The surface this nanobody covers on the terminase small subunit from Actinomycetes is built from helices. One part mixes acidic and basic side chains with exposed methionine and phenylalanine, while the other is rich in alanine, valine and other aliphatic residues.

Target sequence: MALAWARAGKVLDERKGRPMTMPYADEDAPLIPMPELKLPALRQAVATVAPSRLPEFFEDLQKAFVRAGDEDSVVPIRMFYRQWGVVVEIERHPGTARRLHAAEQAVNSPDPAVREQAIRAAGEIVRAAHRKVAGGG

Starting nanobody sequence: EVQLLESGGGEVQPGGSLRLSCAASGFIILLYFMHWYRQAPGKQREWVSTISTAGDTSYAESVKGRFTISRDNAKNTLYLQMSSLRAEDTAVYYCARSSFFSGNPDVWGQGTLVTVKP

Computed backbone of the complex, before any changes:
């Protein structure tokens, strides 16, 4: 008795346009799943994908909390989560992170066309990450 | 070699207009929060305007409706369009960068002087 036609393991996301290839063969497969945008998960994600930015993360957190207290509002804290969510979304995709860092270096090129392309490439990456964090994901 | 260079300052009559520019080198401005600050003689440096990585803008109450922050990402340049200028707008204007919406700037330009003469 064989149930080999069972749908277990089938790529069920064909309506999302995912390729049939092995998902871990893509160089831009994410290093971690996207964290919940809350302090324990977000901090751990930053420590995993962008550890060199942890000092900046804590400085920004402190400033967001001070401002929230001064304004009696959670808005500065929500903005902090959104901005660092964008950082994590980019850095958890190594190919995307490399392209963004390369674009940042290319802005120093003496060739205006290279600088313009670098700026456009960075813009696309940042806009896509903002869409993902805003709930498009 | 991260640098910000302001230009476009000068003398103007009350009610006049100026456009300040801030050319960035060594980094891509759309990856950062970009700001304008100003410092009048004998006063503390004060925040004027911010544009976020997403393009959202904000302004100090004293300049709302008169100043417009913008950027040209292809030129890696930040702008401040100032109109309806008043004597109280006389100051050295500084371009600045920070990595977070509410964070303190970590890179400053040298400033450009704006003088509004009576």
């Amino acid at each position: 008795m064989a149930l080999a036609w069972a749908r277990a393991g089938k790529v069920l996301d064909e309506r999302k346009g995912r390729p049939m290839t092995m998902p871990y063969a893509d160089e831009d497969a994410p290093l971690i799943p996207m964290p919940e945008l809350k302090l324990p998960a977000l901090r751990q994600a930053v420590a995993t994908v962008a550890p060199s930015r942890l000092p900046e993360f804590f400085e920004d957190l402190q400033k967001a909390f001070v401002r929230a207290g001064d304004e009696d509002s959670v808005v500065p804290i929500r903005m902090f989560y959104r901005q660092w969510g964008v950082v994590v979304e980019i850095e958890r995709h190594p190919g995307t992170a490399r392209r963004l860092h390369a674009a940042e270096q290319a802005v120093n090129s003496p060739d205006p066309a290279v600088r313009e392309q670098a700026i456009r490439a960075a813009g696309e990456i940042v806009r896509a990450a903002h869409r993902k964090v805003a709930g498009g994901g | 070699e991260v640098q910000l260079l302001e230009s476009g300052g000068g003398e103007v009559q009350p009610g006049g207009s100026l456009r300040l520019s801030c050319a960035a080198s060594g980094f891509i401005i759309l990856l950062y929060f970009m700001h304008w600050y100003r410092q009048a003689p004998g006063k503390q440096r004060e925040w004027v305007s911010t544009i976020s990585t997403a393009g959202d803008t904000s302004y100090a109450e004293s300049v709302k409706g008169r100043f417009t922050i913008s950027r040209d990402n292809a030129k890696n340049t930040l702008y401040l369009q100032m109109s309806s200028l008043r004597a109280e707008d006389t100051a050295v204007y500084y371009c600045a960068r920070s990595s977070f919406f509410s964070g303190n700037p970590d890179v400053w330009g040298q400033g450009t002087l704006v003088t509004v003469k009576p």

All structures and outcomes here are computed, with nothing measured at the bench. Residues are numbered sequentially along each chain, not by an antibody scheme.

At the start, the binder's CDR1 loop lays Ile28, Leu30 and Leu31 on the aliphatic patch and Phe33 against target Gln83. In CDR2, Thr53 hydrogen-bonds to target Gln83 and His130, while CDR3 covers the mixed patch. Each step makes substitutions in the template, meaning the best binder so far.

Does changing leucine 31 to valine and phenylalanine 33 to glutamate undermine the template?

Prediction: Yes, severely. Binder Leu31 rests on target Leu100 and Glu104, and Phe33 on target Gln83, but the variant cannot be placed reliably. Shortening one hydrophobic side chain and giving the other a charge plausibly weakens CDR1's fit.

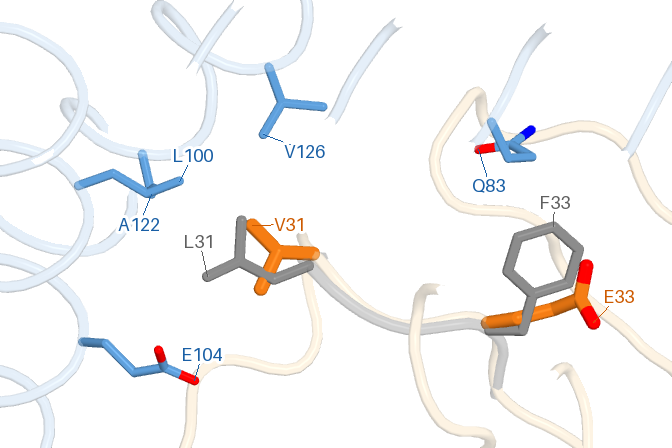
Leucine 31 to valine and phenylalanine 33 to glutamate, overlaid on the template's pose near target Gln83, Leu100 and Glu104, with old side chains gray, new ones orange and target residues blue. Only one of the repeated predictions is pictured each time, with dashes for its possible hydrogen bonds; the description keeps to bonds found in a majority of the models.

Should you expect isoleucine 28 to threonine and phenylalanine 33 to threonine to boost binding?

Prediction: No, expect a steep decline. Binder Ile28 nestles among target Ala103, Glu104, Val107 and Ala122, and Phe33 meets target Gln83. No dependable pose emerges afterward, perhaps because small, polar threonines bury these surfaces poorly.

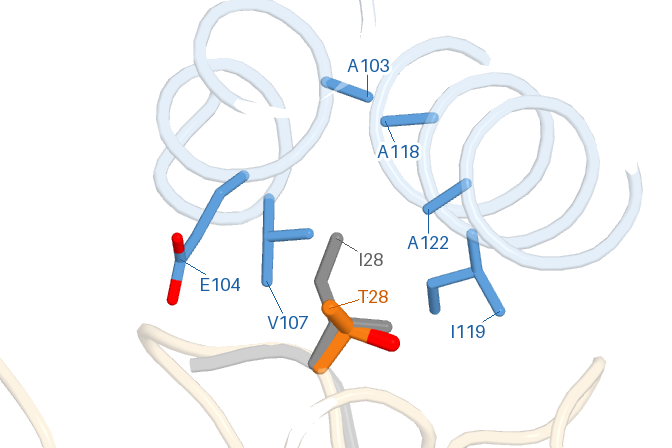
Isoleucine 28 to threonine, beside target Ala103, Val107 and Ala122.

Changing phenylalanine 33 to tryptophan and serine 99 to arginine would impair recognition of the target. True?

Prediction: Not true; recognition would improve. Where phenylalanine only leans on target Gln83, Trp33 hydrogen-bonds to it and reaches target Met79. In CDR3, serine's hydrogen bond to target Glu56 gives way to arginine's salt bridges with Glu56 and Asp60, plus a backbone hydrogen bond to Gln83. A long, positive side chain seems well matched to this acidic spot. Both substitutions enter the template.

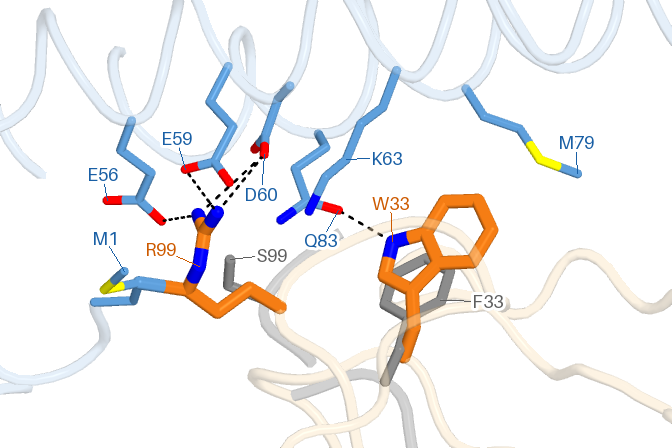
Serine 99 to arginine and phenylalanine 33 to tryptophan, with target Glu56, Asp60, Met79 and Gln83.

Tighter or looser binding after aspartate 56 to glycine and serine 102 to lysine?

Prediction: Much looser. In CDR2, Asp56 touches target Met79 and forms a salt bridge with Arg82, which glycine cannot do. Binder Ser102 grazes target Arg67, which might repel a lysine. Both explanations are inferences, since the variant's placement is uncertain.

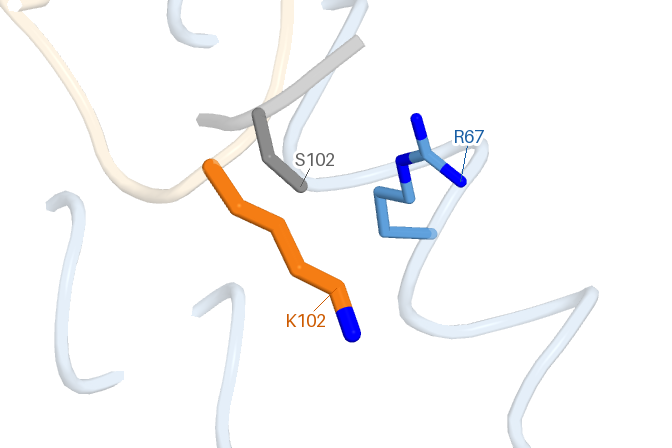
Serine 102 to lysine, next to target Arg67.

Do isoleucine 28 to asparagine and phenylalanine 100 to leucine undercut what the template does well?

Prediction: Yes, heavily. Binder Ile28 covers target Ala103, Val107 and Ala122, while Phe100 in CDR3 lies against target Asp60, Ala64, Phe80 and Gln83. The variant finds no convincing position. A polar amide on the aliphatic patch is a likely liability, though the lost ring may also matter.

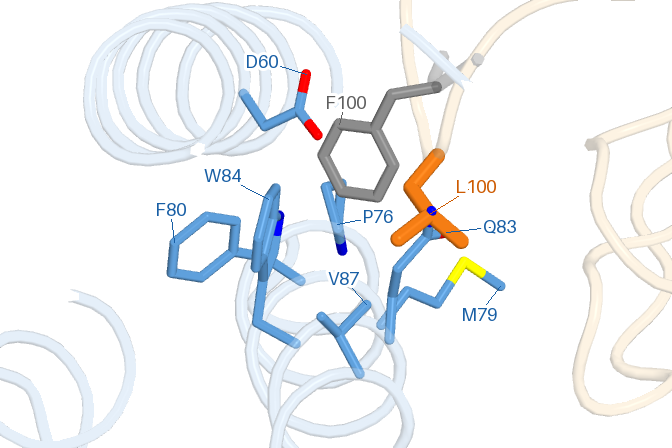
Phenylalanine 100 to leucine, overlaid on the template's pose near target Asp60, Phe80 and Gln83.

Is a boost in binding likely from phenylalanine 27 to leucine and phenylalanine 100 to valine?

Prediction: Yes, a boost is likely. The local contacts do not explain it: binder position 27 only brushes target Val107 either way, and Val100 keeps just Asp60 of the ring's target partners. Elsewhere, binder Tyr32 and Thr53 gain hydrogen bonds to target Glu104 and His130 respectively, and Phe101 meets target Met79, which may outweigh Arg99's lost packing on target Glu56. Both substitutions are carried forward.

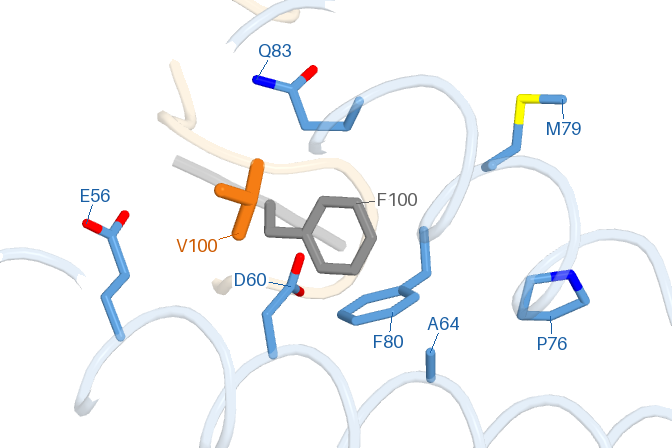
Phenylalanine 100 to valine, among target Asp60, Ala64, Phe80 and Gln83.

True or false: tryptophan 33 to leucine with alanine 54 to glutamine would impair recognition?

Prediction: True, and badly. Leucine cannot reproduce the side-chain hydrogen bond from binder Trp33 to target Gln83, and may cover Met79 less well. Binder Ala54 sits against target His130 and hydrogen-bonds to it through the backbone, so glutamine might disturb that fit. The new contacts cannot be assigned with confidence.

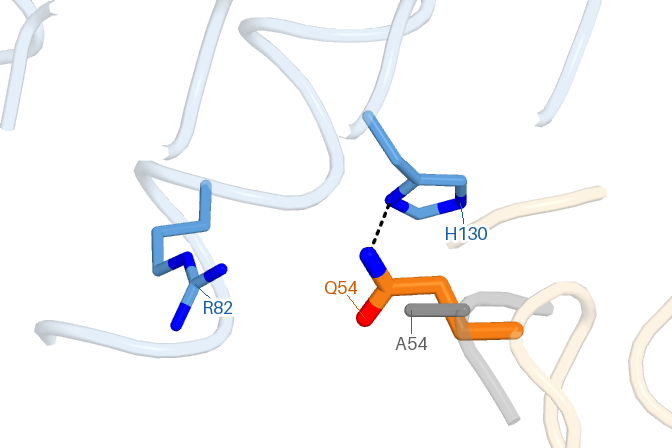
Alanine 54 to glutamine, near target Arg82 and His130.

Does glycine 103 to aspartate make binding tighter or looser?

Prediction: Tighter. This CDR3 glycine hardly reaches target Asp60, whereas aspartate forms a salt bridge with target Arg67 and rests against Lys63, with a backbone hydrogen bond to it. Other contacts adjust: binder Arg99 gains a salt bridge to target Glu59, and Tyr32 loses its bond to target Glu104. Made alone, this substitution earns the credit, probably through charge pairing, and joins the template.

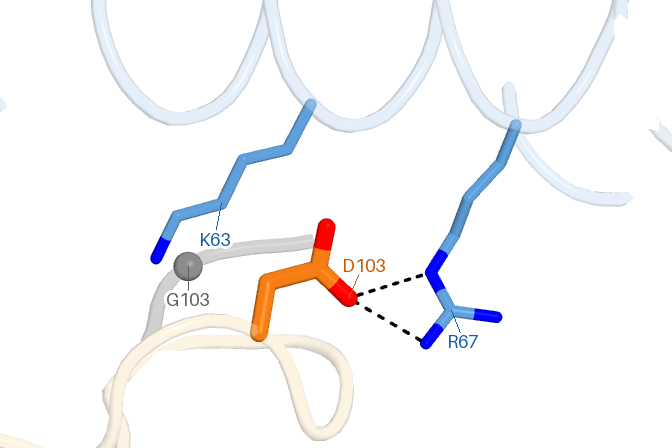
Glycine 103 to aspartate, with the old binder overlaid on the new pose beside target Lys63 and Arg67.

Is the template undermined by glycine 26 to tryptophan and isoleucine 28 to arginine?

Prediction: Yes, by a wide margin. Binder Gly26 skims target Val107 and Asn108, and Ile28 fits among target Ala103, Val107, Ile119 and Ala122. The variant has no trustworthy pose; added bulk and a charge probably suit this nonpolar patch poorly.

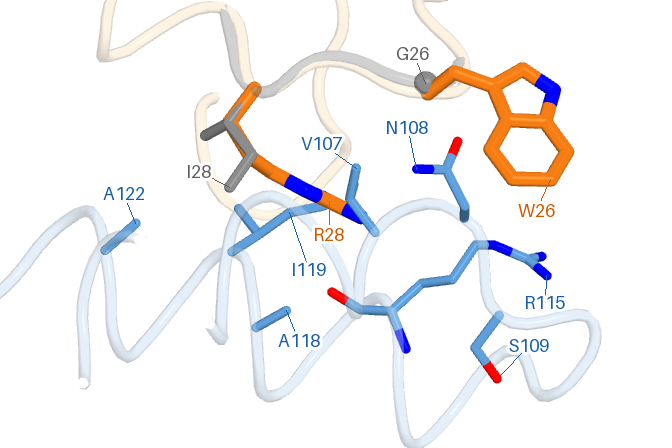
Isoleucine 28 to arginine and glycine 26 to tryptophan, overlaid on the template's pose near target Val107, Asn108 and Ile119.

Would you expect stronger binding from threonine 53 to asparagine and phenylalanine 101 to glutamate?

Prediction: No, expect a sharp drop. Binder Thr53 hydrogen-bonds to target Gln83, and Phe101 lies across target Lys63, Ala64, Arg67 and Pro76. Glutamate might seem a match for those basic residues, but their long carbon stems also offer a ring somewhere to rest. Losing that packing may be one reason the variant lacks a settled position.

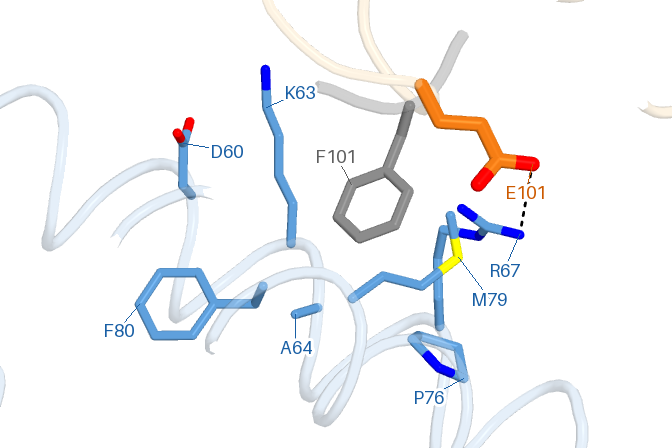
Phenylalanine 101 to glutamate, facing target Lys63, Ala64, Arg67 and Pro76.

Leucine 30 to isoleucine with valine 100 to phenylalanine would harm recognition. Is that so?

Prediction: No, recognition would improve. Binder Ile30 keeps leucine's contacts with target Gly123 and Val126. The restored Phe100 extends beyond target Asp60 to Lys63, Met79, Phe80 and Gln83. That broader packing is a plausible cause, but valine also belongs to an earlier favorable pair, so the ring's value may depend on its neighbors. The template takes both substitutions.

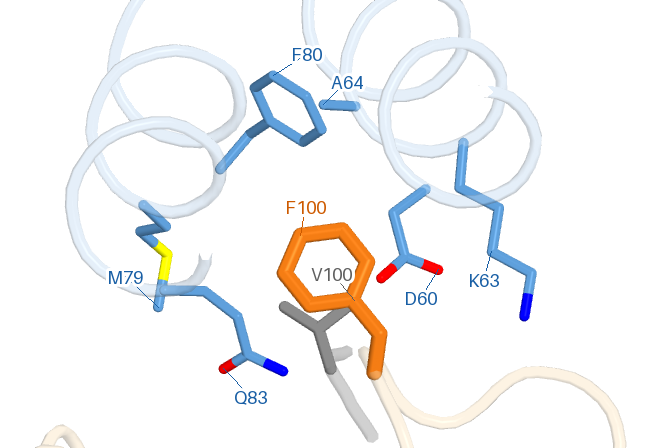
Valine 100 to phenylalanine, with target Asp60, Lys63, Met79, Phe80 and Gln83.

Tighter or looser after phenylalanine 100 to leucine and aspartate 103 to glycine?

Prediction: Far looser. Binder Leu100 keeps target Asp60 and Gln83 but trades Lys63, Met79 and Phe80 for Glu56 and Trp84. Binder Gly103 gives up the salt bridge to target Arg67 and scarcely meets Lys63. Because aspartate helps when added alone, its removal probably explains part of the decline.

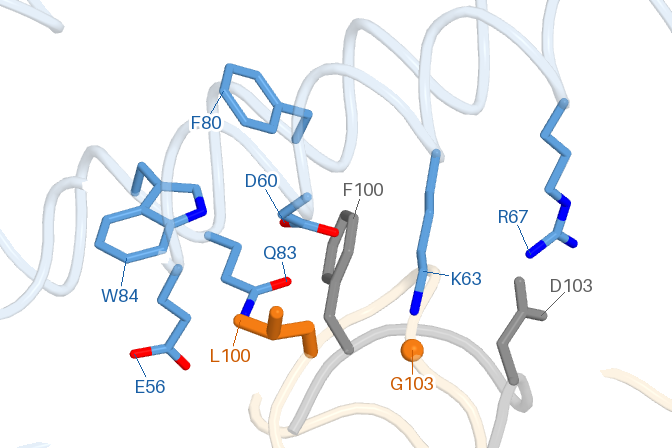
Phenylalanine 100 to leucine and aspartate 103 to glycine, near target Asp60, Lys63, Arg67 and Trp84.

Do isoleucine 28 to leucine and phenylalanine 101 to tyrosine erode the template's strengths?

Prediction: Yes, greatly. Binder Leu28 retains isoleucine's partners and adds target Glu104 and Ile119. Binder Tyr101 leaves target Lys63 and Ala64 for Val75 and Met79, and hydrogen-bonds to Glu71. Meanwhile, binder Thr53 loses its bond to target Gln83, and Phe100 its contact with target Met79. These exchanges do not clearly explain so large a fall.

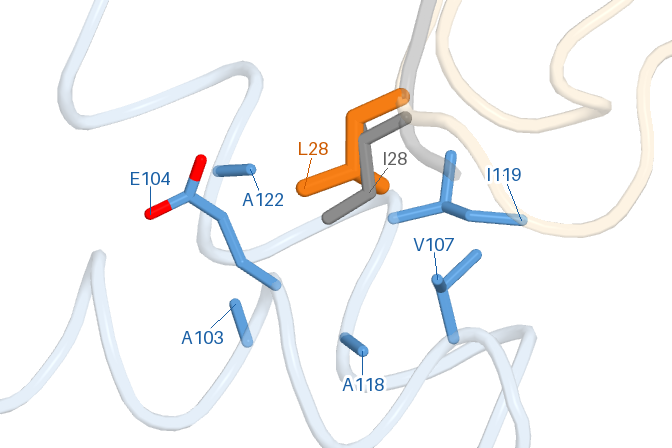
Isoleucine 28 to leucine, among target Ala103, Glu104, Val107, Ile119 and Ala122.

Should threonine 53 to tyrosine and phenylalanine 100 to glutamate strengthen binding?

Prediction: No, expect a large decline. The binder shifts, and Tyr53 replaces threonine's hydrogen bond with packing against target Trp5, Gln83, Val86 and Val87. Binder Glu100 forfeits the ring's contacts and sits near target Glu56 and Glu59, where repulsion is likely. Binder Arg99 also loses its salt bridge to target Glu56.

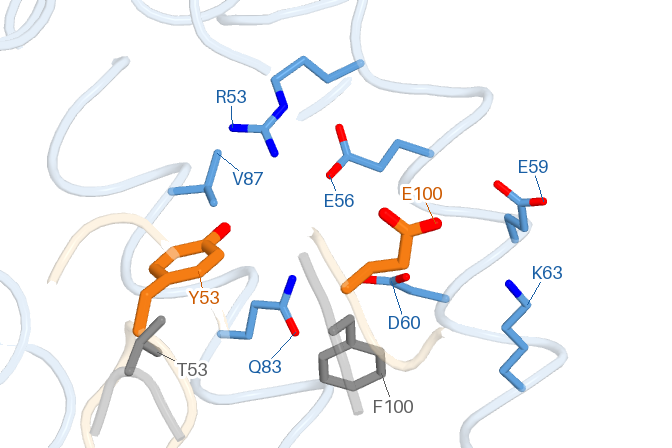
Phenylalanine 100 to glutamate and threonine 53 to tyrosine, with target Glu56, Glu59, Gln83 and Val87.

Recognition would suffer from threonine 53 to histidine and alanine 54 to glutamine. True?

Prediction: True, it would suffer greatly. Binder His53 keeps a hydrogen bond to target Gln83 and adds bonds to His130. Binder Gln54, replacing an alanine that only grazes target His130, presses against it and hydrogen-bonds to target Arg82. These gains do not explain the result. The cost may lie in CDR3, where Phe100 loses target Met79 and Phe101 loses target Lys63.

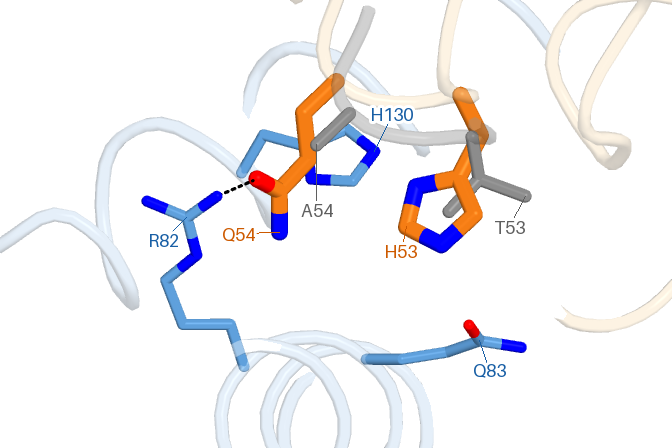
Threonine 53 to histidine and alanine 54 to glutamine, beside target Arg82, Gln83 and His130.

Is binding tighter or looser with tryptophan 33 to phenylalanine?

Prediction: Looser. Either ring covers target Met79, but phenylalanine lacks the indole NH and loses the hydrogen bond to target Gln83. Binder Arg99 also loses its backbone bond to that glutamine, and Ser102 its bond to target Arg67. This lone substitution suggests that tryptophan's value lies in combining packing with a hydrogen-bond donor.

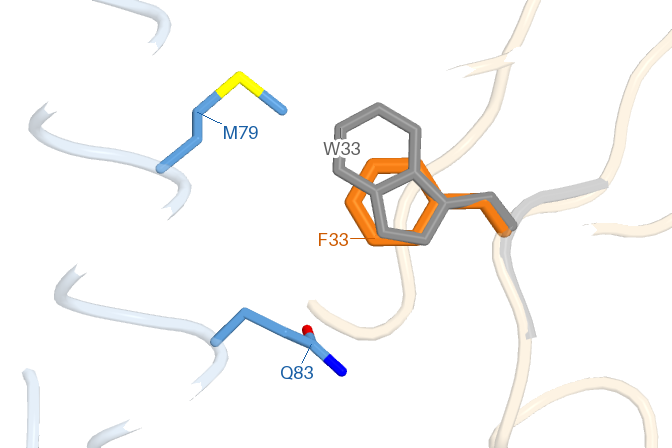
Tryptophan 33 to phenylalanine, against target Met79 and Gln83.

Does changing leucine 27 to glycine and phenylalanine 101 to tryptophan undermine the template?

Prediction: Yes, severely. Binder position 27 stays at the fringe of target Val107, though glycine could make CDR1 more flexible. Binder Trp101 keeps target Arg67 and Pro76 and reaches Met79, but leaves Lys63 and Ala64. The bond from binder Thr53 to target Gln83 also disappears, as does Phe100's contact with target Met79. Either substitution could be responsible.

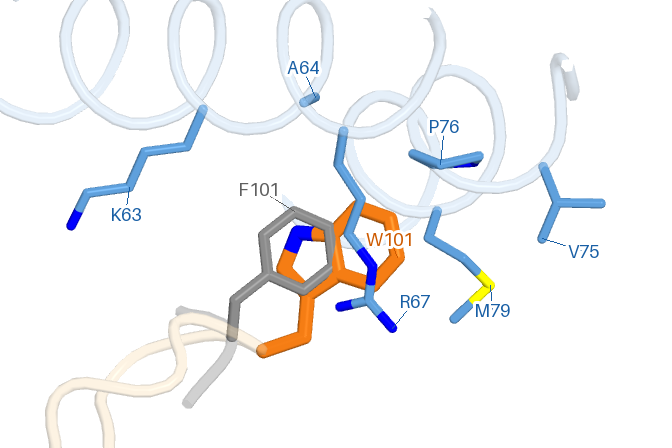
Phenylalanine 101 to tryptophan, among target Lys63, Ala64, Arg67, Pro76 and Met79.

The best design in the series differs from the start by carrying Leu27, Ile30, Trp33, Arg99 and Asp103. It is predicted to bind far better, and its interface is modelled with confidence.

Final nanobody sequence: EVQLLESGGGEVQPGGSLRLSCAASGLIIILYWMHWYRQAPGKQREWVSTISTAGDTSYAESVKGRFTISRDNAKNTLYLQMSSLRAEDTAVYYCARSRFFSDNPDVWGQGTLVTVKP

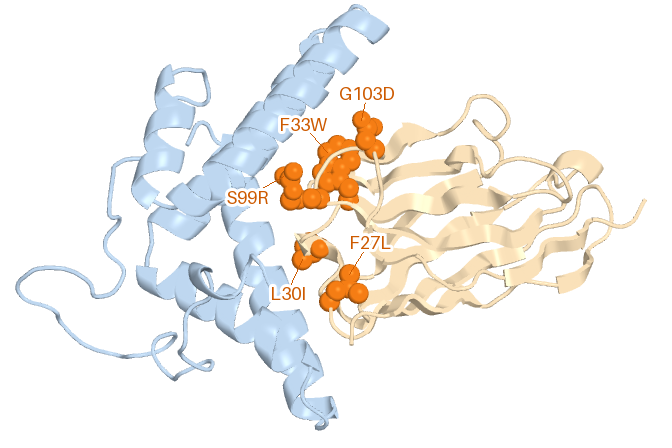
The whole final complex, with the target pale blue, the binder pale orange and side chains that differ from the start as orange spheres.

On the target's aliphatic patch, the predictions favor hydrophobic binder side chains: Ile28 against target Ala103, Val107 and Ala122, Ile30 against Gly123 and Val126, and Leu31 against Leu100. Around target Met79 and Gln83, they favor tryptophan at binder position 33 for packing and hydrogen bonding, with a small Thr53 nearby and an acidic Asp56 paired with target Arg82.

In CDR3, they favor phenylalanines at 100 and 101, flanked by complementary charges. Binder Arg99 faces target Glu56, Glu59 and Asp60, despite the target's nearby Arg53 and Lys63, and binder Asp103 faces target Arg67. Only Trp33 and Asp103 are supported by single substitutions, so the other preferences are less certain, especially at 100, where valine also serves in one setting.

The predictions disfavor variants with polar or charged residues at binder position 28, glutamate at 33, 100 or 101, leucine at 100, or larger side chains at 53, 54 and 101. They favor keeping the existing CDR3 packing over adding hydrogen bonds at its expense.